Shaping a nanobody against an Enterococcus DUF960 protein

The target is a DUF960 domain-containing protein from Enterococcus, and the sequence used here may be just one domain of it. The binding site spans several strands and nearby loops, mixing aromatic and aliphatic side chains with many acidic ones.

The target sequence: MFDNSQKRYVTRGVNTQISHQIQLACWRLIDRENQLDNELDYLQIFEFEVLTPRHLAIIHRQEEPERINRIIIELIECTILDTEKLWVIDDGSTQTMLLPEEY

The starting design, a 126-residue nanobody: QVQLQESGGGLVQAGGSLRLSCAASGNLSSFKVVGWYRQAPGKERELVASITSDGSTNYADSVKGRFTISRDNAKNTVYLQMNSLKPEDTAVYYCAAHSASREERFYGNPRAWRYWGQGTQVTVSS

Co-folded model of the target and the binder:
Amino acid sequence: MFDNSQKRYVTRGVNTQISHQIQLACWRLIDRENQLDNELDYLQIFEFEVLTPRHLAIIHRQEEPERINRIIIELIECTILDTEKLWVIDDGSTQTMLLPEEY
Amino acid sequence: QVQLQESGGGLVQAGGSLRLSCAASGNLSSFKVVGWYRQAPGKERELVASITSDGSTNYADSVKGRFTISRDNAKNTVYLQMNSLKPEDTAVYYCAAHSASREERFYGNPRAWRYWGQGTQVTVSS
């Protein structure tokens, strides 16, 4: 799951609503699980909570095996985050970052 | 931990019938969804039919009215009754299962299924 050989895509909706810094943080969380040899589900779920103007909590979860992790990142200036949820899906050919309503 | 084994494949003339069985080594009632995929030579796996633990079924358009999926939790077995078989139904048929609640919109993604059988060949001659 989420093999480095697959192409990665981001939807237009994600690019307009979520700054690149946050997108990269989510990809890095997936890649970290692979580096640790942790089993990944096909659907990776991200939920966002703004803690302060400079700090964002990211909740990273999956259904099977059930896993939930929480990290806090420091935001750079001019960060855009207009949604609370983000998905990344592996369909066997590609990996796509998208908003839940785009699926 | 859980293993799925298909049986009942074979050679049949067009218009004939076969019944496939998928036996689970674990408790079948623990699976929220069980489905049948097929793969013809040179093609991708496609979902043929699925059945949820509450008995809801779904079918690919190409098999609606001809194929029937059912489950028998007491025997730990899922069946695919295939009637009015056509040469284009020729494929390896795979049983697949998942224990988590998945929305039906994900069933067409093979990555959404955790457990797979080894497959059984179905050949429909004209």

All structures here are predictions, and every binding outcome is computed from them rather than measured. Residues are numbered sequentially along each chain, without an antibody numbering scheme. Each variant is built on the best design so far, the working design, and compared with it. Mutations are always in the nanobody and, unless noted, in its CDR3 loop, which makes the starting contacts.

What happens with methionine in place of Asn109 and asparagine in place of Arg111? Asn109 hydrogen-bonds to the target's Asp90 backbone and touches Asp91, while Arg111 forms a salt bridge with Asp90 and meets Met1, Tyr42, Asp91 and Gly92. Predicted binding is about the same, so the starting design stays. Met109 reaches the target's Tyr42, Ile89, Asp91 and Tyr103, and Asn111 hydrogen-bonds to Asp90. These gains may offset the loss of the salt bridge and of a hydrogen bond from the nanobody's His98.

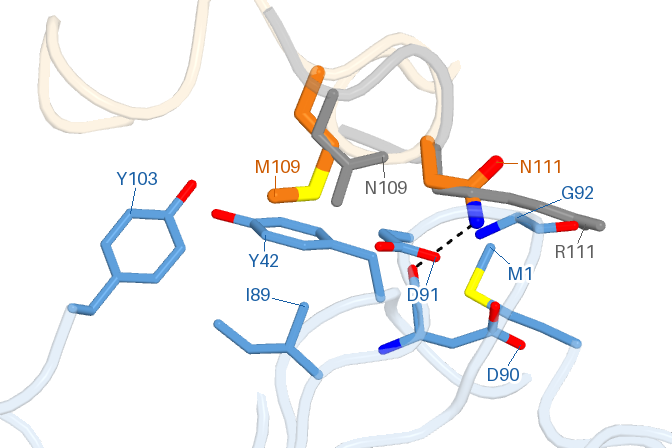
Methionine at 109 and asparagine at 111 near the target's Tyr42, Ile89 and Asp90, with old side chains in gray, new ones in orange and target residues in blue. Here and below, any dashes link polar atoms that lie close in one sampled model; some don't hold up in repeat predictions, and the text doesn't count them.

How does methionine in place of Asn109 fare alongside leucine in place of Phe106? Asn109 sits by the target's Asp90 and Asp91, and Phe106 rests against its Tyr42, Leu43, Trp87 and Tyr103. Again, no real change in binding is expected. Leu106 keeps the three aromatic neighbors but misses Leu43, and Met109 settles as before. Leucine seems able to do much of the ring's hydrophobic work.

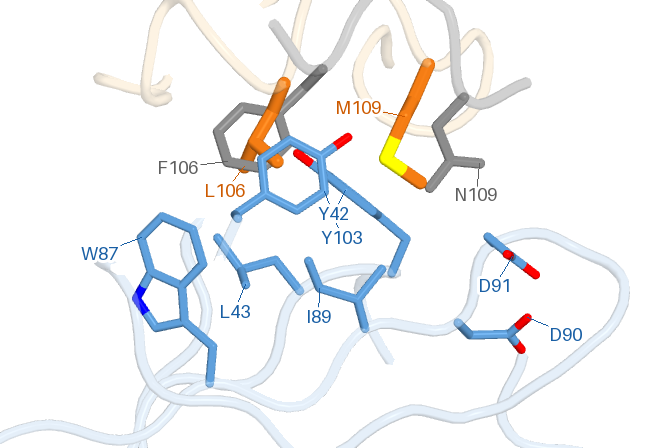
Leucine at 106 and methionine at 109 with the target's Tyr42, Leu43, Trp87 and Tyr103.

What about tryptophan in place of Arg105? The arginine lies along the target's Trp87 and Tyr103 and hydrogen-bonds to the latter's backbone. This variant is predicted to bind far more weakly, and it cannot be placed reliably on the target. A rigid, bulky ring is probably a poor substitute for a flexible chain that both covers aromatic surface and donates hydrogen bonds.

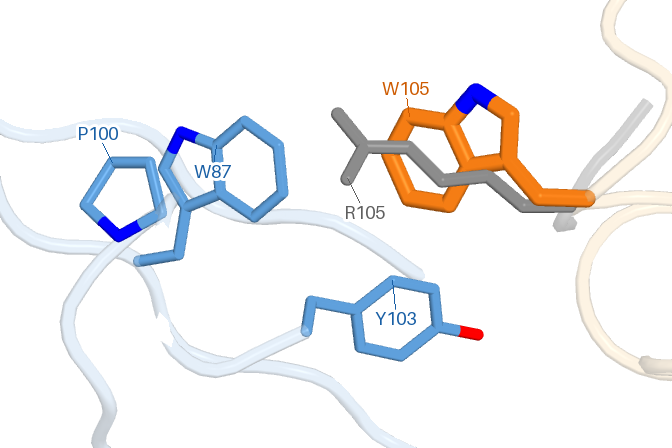
Tryptophan at 105, overlaid on the earlier pose, beside the target's Trp87, Pro100 and Tyr103.

What comes of lysine in place of His98 together with methionine in place of Asn109? His98 touches and hydrogen-bonds to the target's Glu64, and Asn109 hydrogen-bonds to its Asp90 backbone. The variant is expected to be a stronger binder and becomes the working design, carrying both mutations forward. Met109 again meets the target's Tyr42, Ile89, Asp91 and Tyr103. Lys98 only grazes Glu64, but the nanobody's Ser99, Ala100 and Arg102 gain contacts with Glu63 or Glu64. Positive charge near these acids and added hydrophobic contact could both help, and neither mutation can claim the credit alone.

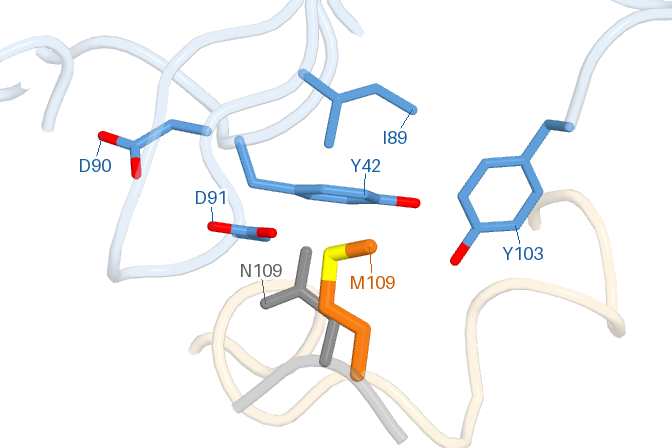
Methionine at 109 among the target's Tyr42, Ile89, Asp91 and Tyr103.

Next, what do alanine in place of Ser99 and tyrosine in place of Phe106 do? Ser99 hydrogen-bonds to the target's Glu64, and Phe106 now contacts its Tyr42, Leu43, Trp87, Ile89 and Tyr103. Weaker binding is predicted, and the pose shifts. Ala99 has no lasting contact, while Tyr106 keeps only Tyr42 and Leu43. Removing a useful hydroxyl at 99 or adding one to a hydrophobic patch at 106 could each be responsible.

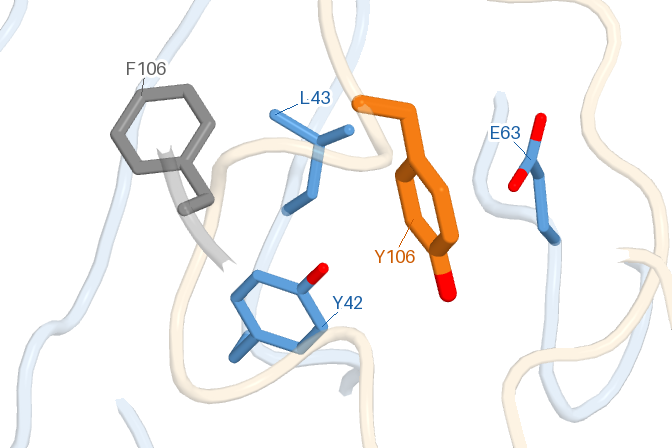
Tyrosine at 106 near the target's Tyr42, Leu43 and Glu63, with the old binder overlaid on the new pose.

And tyrosine in place of Phe106 with threonine in place of Arg111? Phe106 occupies that hydrophobic patch, while Arg111 pairs with the target's Asp90 and touches Met1, Asp91 and Gly92. A much weaker binder is expected, with no trustworthy pose. Tyrosine at 106 is common to this variant and the previous one, which makes it a suspect, though threonine may contribute.

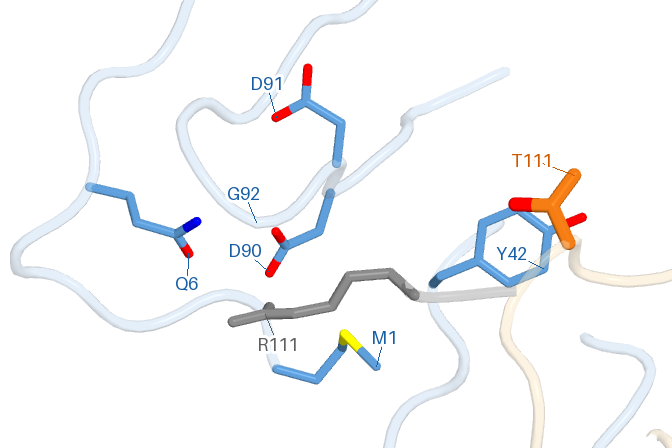
Threonine at 111, overlaid on the earlier pose, near the target's Met1, Asp90 and Asp91.

Where do leucine in place of Phe31 and glutamate in place of Lys98 lead? Phe31, in CDR1, has no consistent contact with the target, and Lys98 brushes its Glu64. The pair is predicted to bind far more weakly, leaving the pose uncertain. Glutamate plausibly repels the acidic site, although an indirect effect of the CDR1 mutation cannot be excluded.

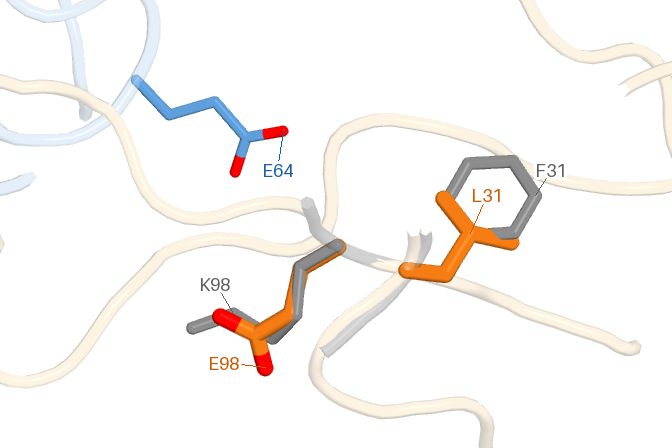
Glutamate at 98 and leucine at 31, overlaid on the earlier pose, with the target's Glu64.

What is the effect of lysine in place of Arg105 and tryptophan in place of Phe106? Both original residues touch the target's Trp87 and Tyr103, and Arg105 hydrogen-bonds to the backbone at Pro100 and Tyr103. The variant is expected to be a far weaker binder, and no dependable complex emerges. Lysine keeps the charge but lacks arginine's flat, hydrogen-bonding tip, and tryptophan may be too large. Their effects cannot be separated here.

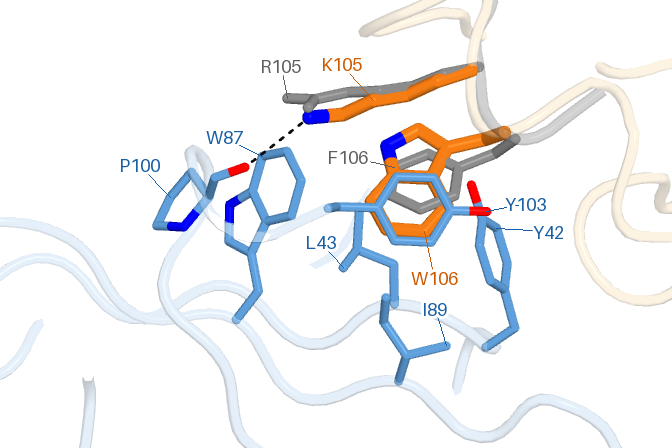
Lysine at 105 and tryptophan at 106 with the target's Trp87, Pro100 and Tyr103.

What does asparagine in place of Arg111 do by itself, at the position that forms a salt bridge with the target's Asp90? It is predicted to bind about as tightly as the working design, which stays. Asn111 still touches the target's Met1 and Asp91 and hydrogen-bonds to the Asp90 backbone. Apparently a neutral hydrogen bond can stand in for the charge pair.

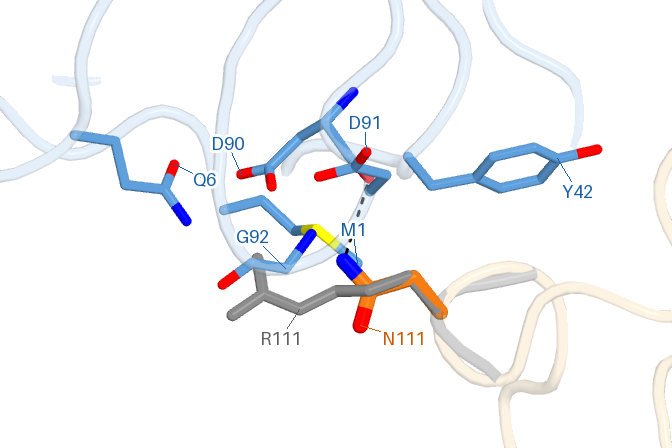
Asparagine at 111 beside the target's Met1, Asp90 and Asp91.

How about leucine in place of Lys98 and arginine in place of Ser99? Lys98 lies at the edge of the target's Glu64, and Ser99 hydrogen-bonds to it. Expected binding is essentially unchanged. Both new side chains only skim Glu64, but the backbone of the nanobody's Ala100 picks up a hydrogen bond to it. That bond, and a positive charge moving just one position along, may explain the tolerance.

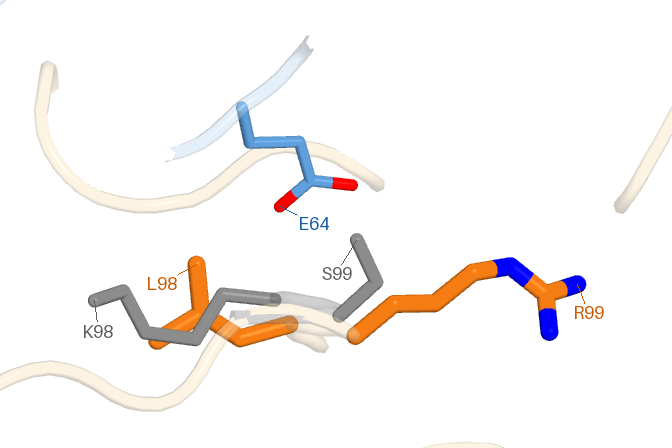
Leucine at 98 and arginine at 99 near the target's Glu64.

What follows from glutamine in place of Glu103 and histidine in place of Arg114? Glu103 makes only glancing contact with the target's Trp87, while Arg114 forms a salt bridge with its Glu39 and leans on Glu64. This variant is predicted to bind more weakly. Gln103 now lies against Trp87, and His114 hydrogen-bonds to the target's Asp41 and still touches Glu64, but the salt bridge is gone. Losing positive charge among these acids is a likely cause, though it is not tested alone.

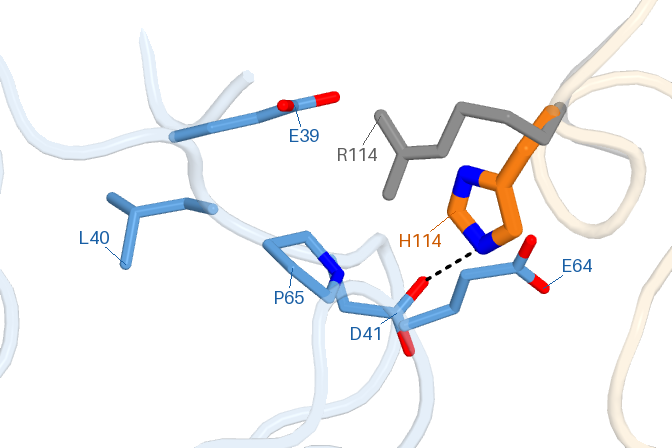
Histidine at 114 with the target's Glu39, Asp41 and Glu64.

What if the only mutation is tyrosine in place of Glu103, which hardly reaches the target's Trp87? Tighter binding is predicted, and this becomes the working design. The nanobody's new Tyr103 contacts the target's Leu43, Ile45, Glu63 and Trp87. Covering this largely hydrophobic surface, and removing an acid from near Glu63, seems to outweigh the loss of the salt bridge between the nanobody's Arg102 and that glutamate.

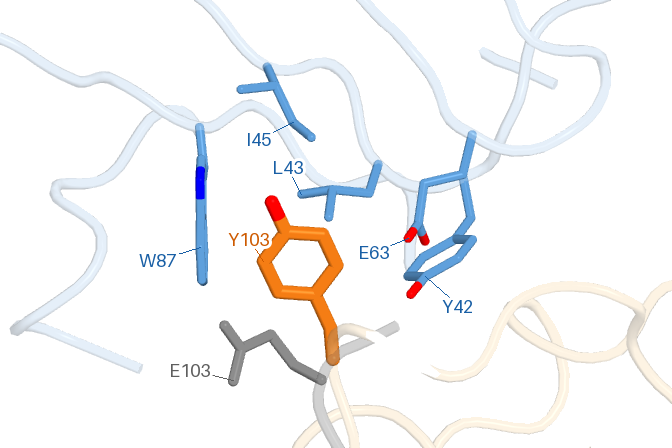
Tyrosine at the nanobody's position 103 with the target's Leu43, Ile45, Glu63 and Trp87.

How does the design respond to glycine in place of Arg111 and isoleucine in place of Arg114? The arginines form salt bridges with the target's Asp90 and Glu39, respectively. It is expected to be a much weaker binder, with no reliable placement. Since Arg111 can be replaced by asparagine, suspicion falls on the lost charge at 114, on glycine loosening the loop, or on losing both charges at once.

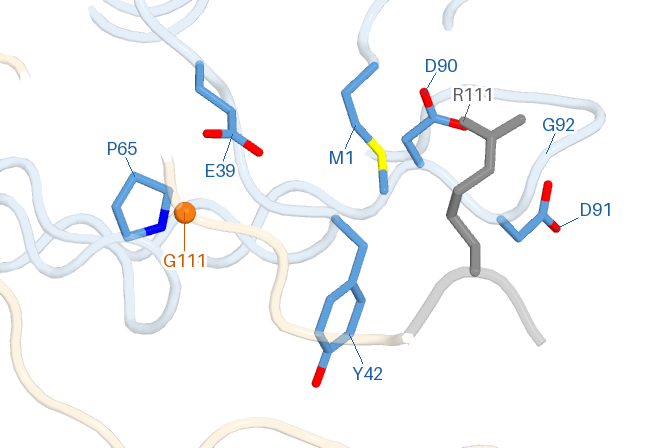
Glycine at 111, overlaid on the earlier pose, near the target's Met1, Asp90 and Asp91.

What happens with isoleucine in place of Arg105 and methionine in place of Arg111? Arg105 covers the target's Trp87 and Tyr103 and hydrogen-bonds to its Pro100 backbone, while Arg111 pairs with Asp90. Predicted binding is far weaker, and the pose is unresolved. Neither new side chain can donate a hydrogen bond. The result fits the other replacements of Arg105, although methionine may share the blame.

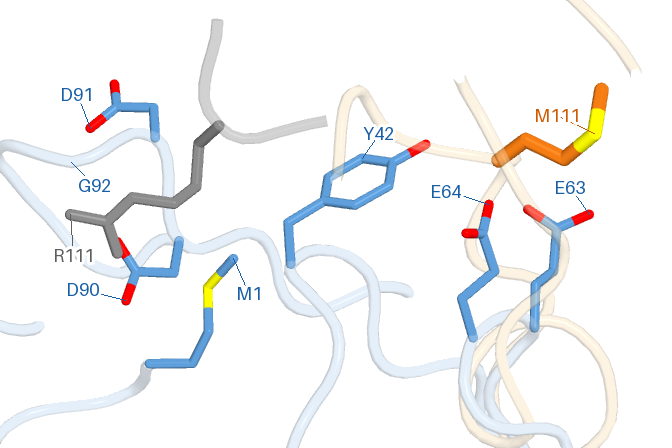
Methionine at 111, overlaid on the earlier pose, near the target's Met1, Asp90 and Asp91.

What about valine in place of Phe106, the ring surrounded by the target's Tyr42, Leu43, Trp87, Ile89 and Tyr103? The variant is predicted to bind more weakly. Val106 loses Leu43 and Ile89, and the nanobody's Arg105 loses its contact with Trp87. Valine is probably too short to fill this space and support its neighbor.

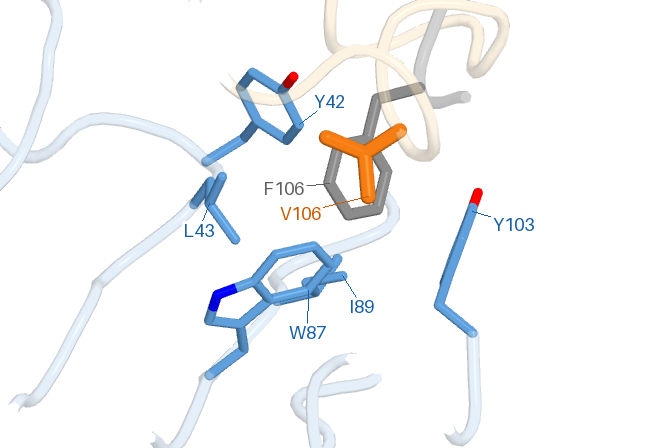
Valine at 106 among the target's Tyr42, Leu43, Trp87, Ile89 and Tyr103.

And leucine in place of Phe106, alone, in that same patch? Binding is expected to hold about level, so phenylalanine stays. Leu106 touches the same target residues as valine, Tyr42, Trp87 and Tyr103, so its own contacts do not explain the difference. Its extra length may fill the space better, and the contacts elsewhere in the loop survive.

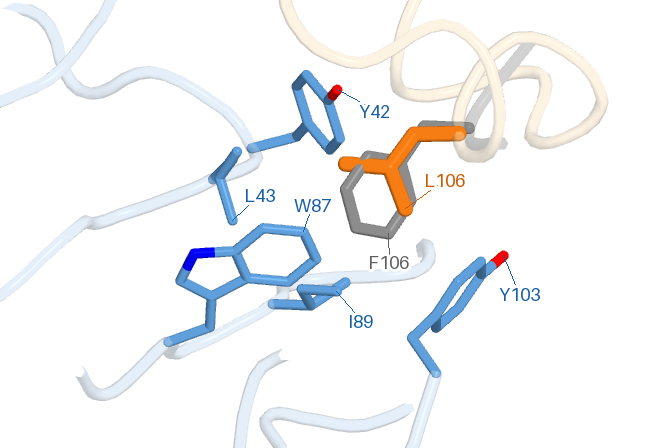
Leucine at 106 among the target's Tyr42, Leu43, Trp87, Ile89 and Tyr103.

What does serine in place of Arg111 do, where the arginine meets the target's Met1, Asp90, Asp91 and Gly92? The prediction is for similar binding, and the mutation is not kept. Ser111 hydrogen-bonds to the Asp90 backbone and touches Asp91. As with asparagine, a small polar side chain appears sufficient.

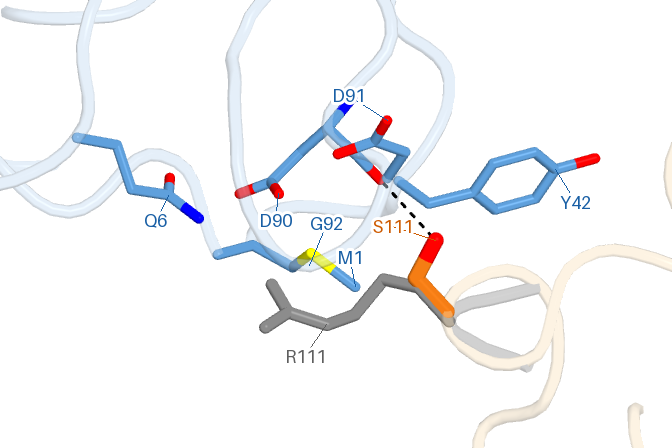
Serine at 111 beside the target's Asp90 and Asp91.

What comes of threonine in place of Ser99 with asparagine in place of Arg111? Ser99 hydrogen-bonds to the target's Glu64 through both backbone and side chain, and Arg111 pairs with its Asp90. This variant is expected to be a stronger binder, and both mutations enter the working design. Thr99 keeps both hydrogen bonds, while Asn111 bonds to the Asp90 backbone and touches Met1 and Asp91. The contacts offer no clear reason for the gain. Asparagine alone made little difference in an earlier design, so threonine may be steadying the loop, but it is never tested alone.

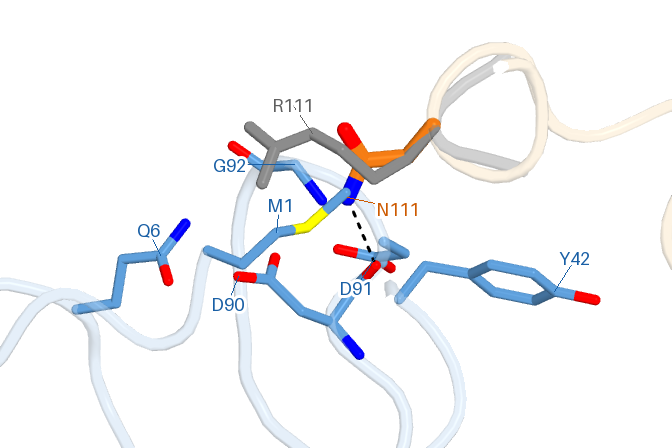
Asparagine at 111 with the target's Met1, Asp90 and Asp91.

How do asparagine in place of Arg102 and proline in place of Gly108 fare? Arg102 sits close to the like charge of the target's Arg61, and Gly108 has no persistent target contact. The variant is predicted to bind far more weakly and has no credible pose, so the working design stays. Any relief from charge repulsion may be overwhelmed by proline distorting the loop, or Arg102 may be useful for its attraction to the acidic site overall.

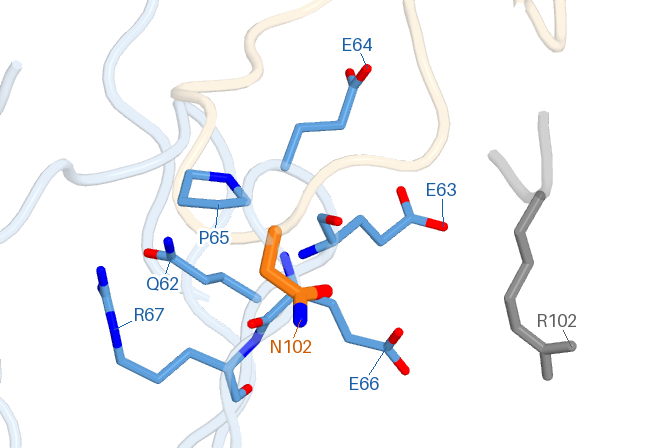
Asparagine at 102, overlaid on the earlier pose, near the target's Glu63, Glu64 and Arg67.

The best design overall carries Lys98, Thr99, Tyr103, Met109 and Asn111. It is predicted to bind far more tightly than the starting nanobody, and its interface is modelled with confidence.

Its sequence: QVQLQESGGGLVQAGGSLRLSCAASGNLSSFKVVGWYRQAPGKERELVASITSDGSTNYADSVKGRFTISRDNAKNTVYLQMNSLKPEDTAVYYCAAKTASRYERFYGMPNAWRYWGQGTQVTVSS

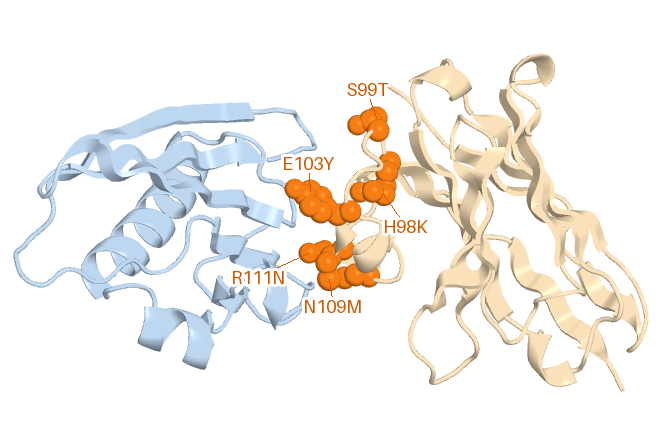
The whole final complex, with the target in pale blue, the nanobody in pale orange and the side chains that differ from the start as orange spheres.

For this target, the predictions favor a CDR3 that covers the hydrophobic surface formed by Tyr42, Leu43, Ile45, Trp87, Ile89 and Tyr103. On the nanobody, that means tyrosine at 103, phenylalanine or leucine at 106, and methionine at 109, though methionine's benefit is never isolated. Arginine looks important at 105, where it combines aromatic contact with a hydrogen bond to the target's backbone.

Around that core, the predictions favor positive charges and hydrogen-bond donors facing the target's acids. In the final model, the nanobody's Lys98 forms a salt bridge with the target's Glu64, Thr99 hydrogen-bonds to the same residue, and Arg114 pairs with Glu39 and Asp41. Position 111 can do without a charge when asparagine or serine bonds to the target's Asp90 backbone.

The clearest things to avoid on the nanobody are tryptophan at 105 and valine at 106, each predicted to weaken binding on its own. Paired mutations also counsel against other replacements of Arg105 or Arg114, tyrosine or tryptophan at 106, an acid at 98, alanine at 99, glycine, threonine or methionine at 111, and asparagine at 102 with proline at 108.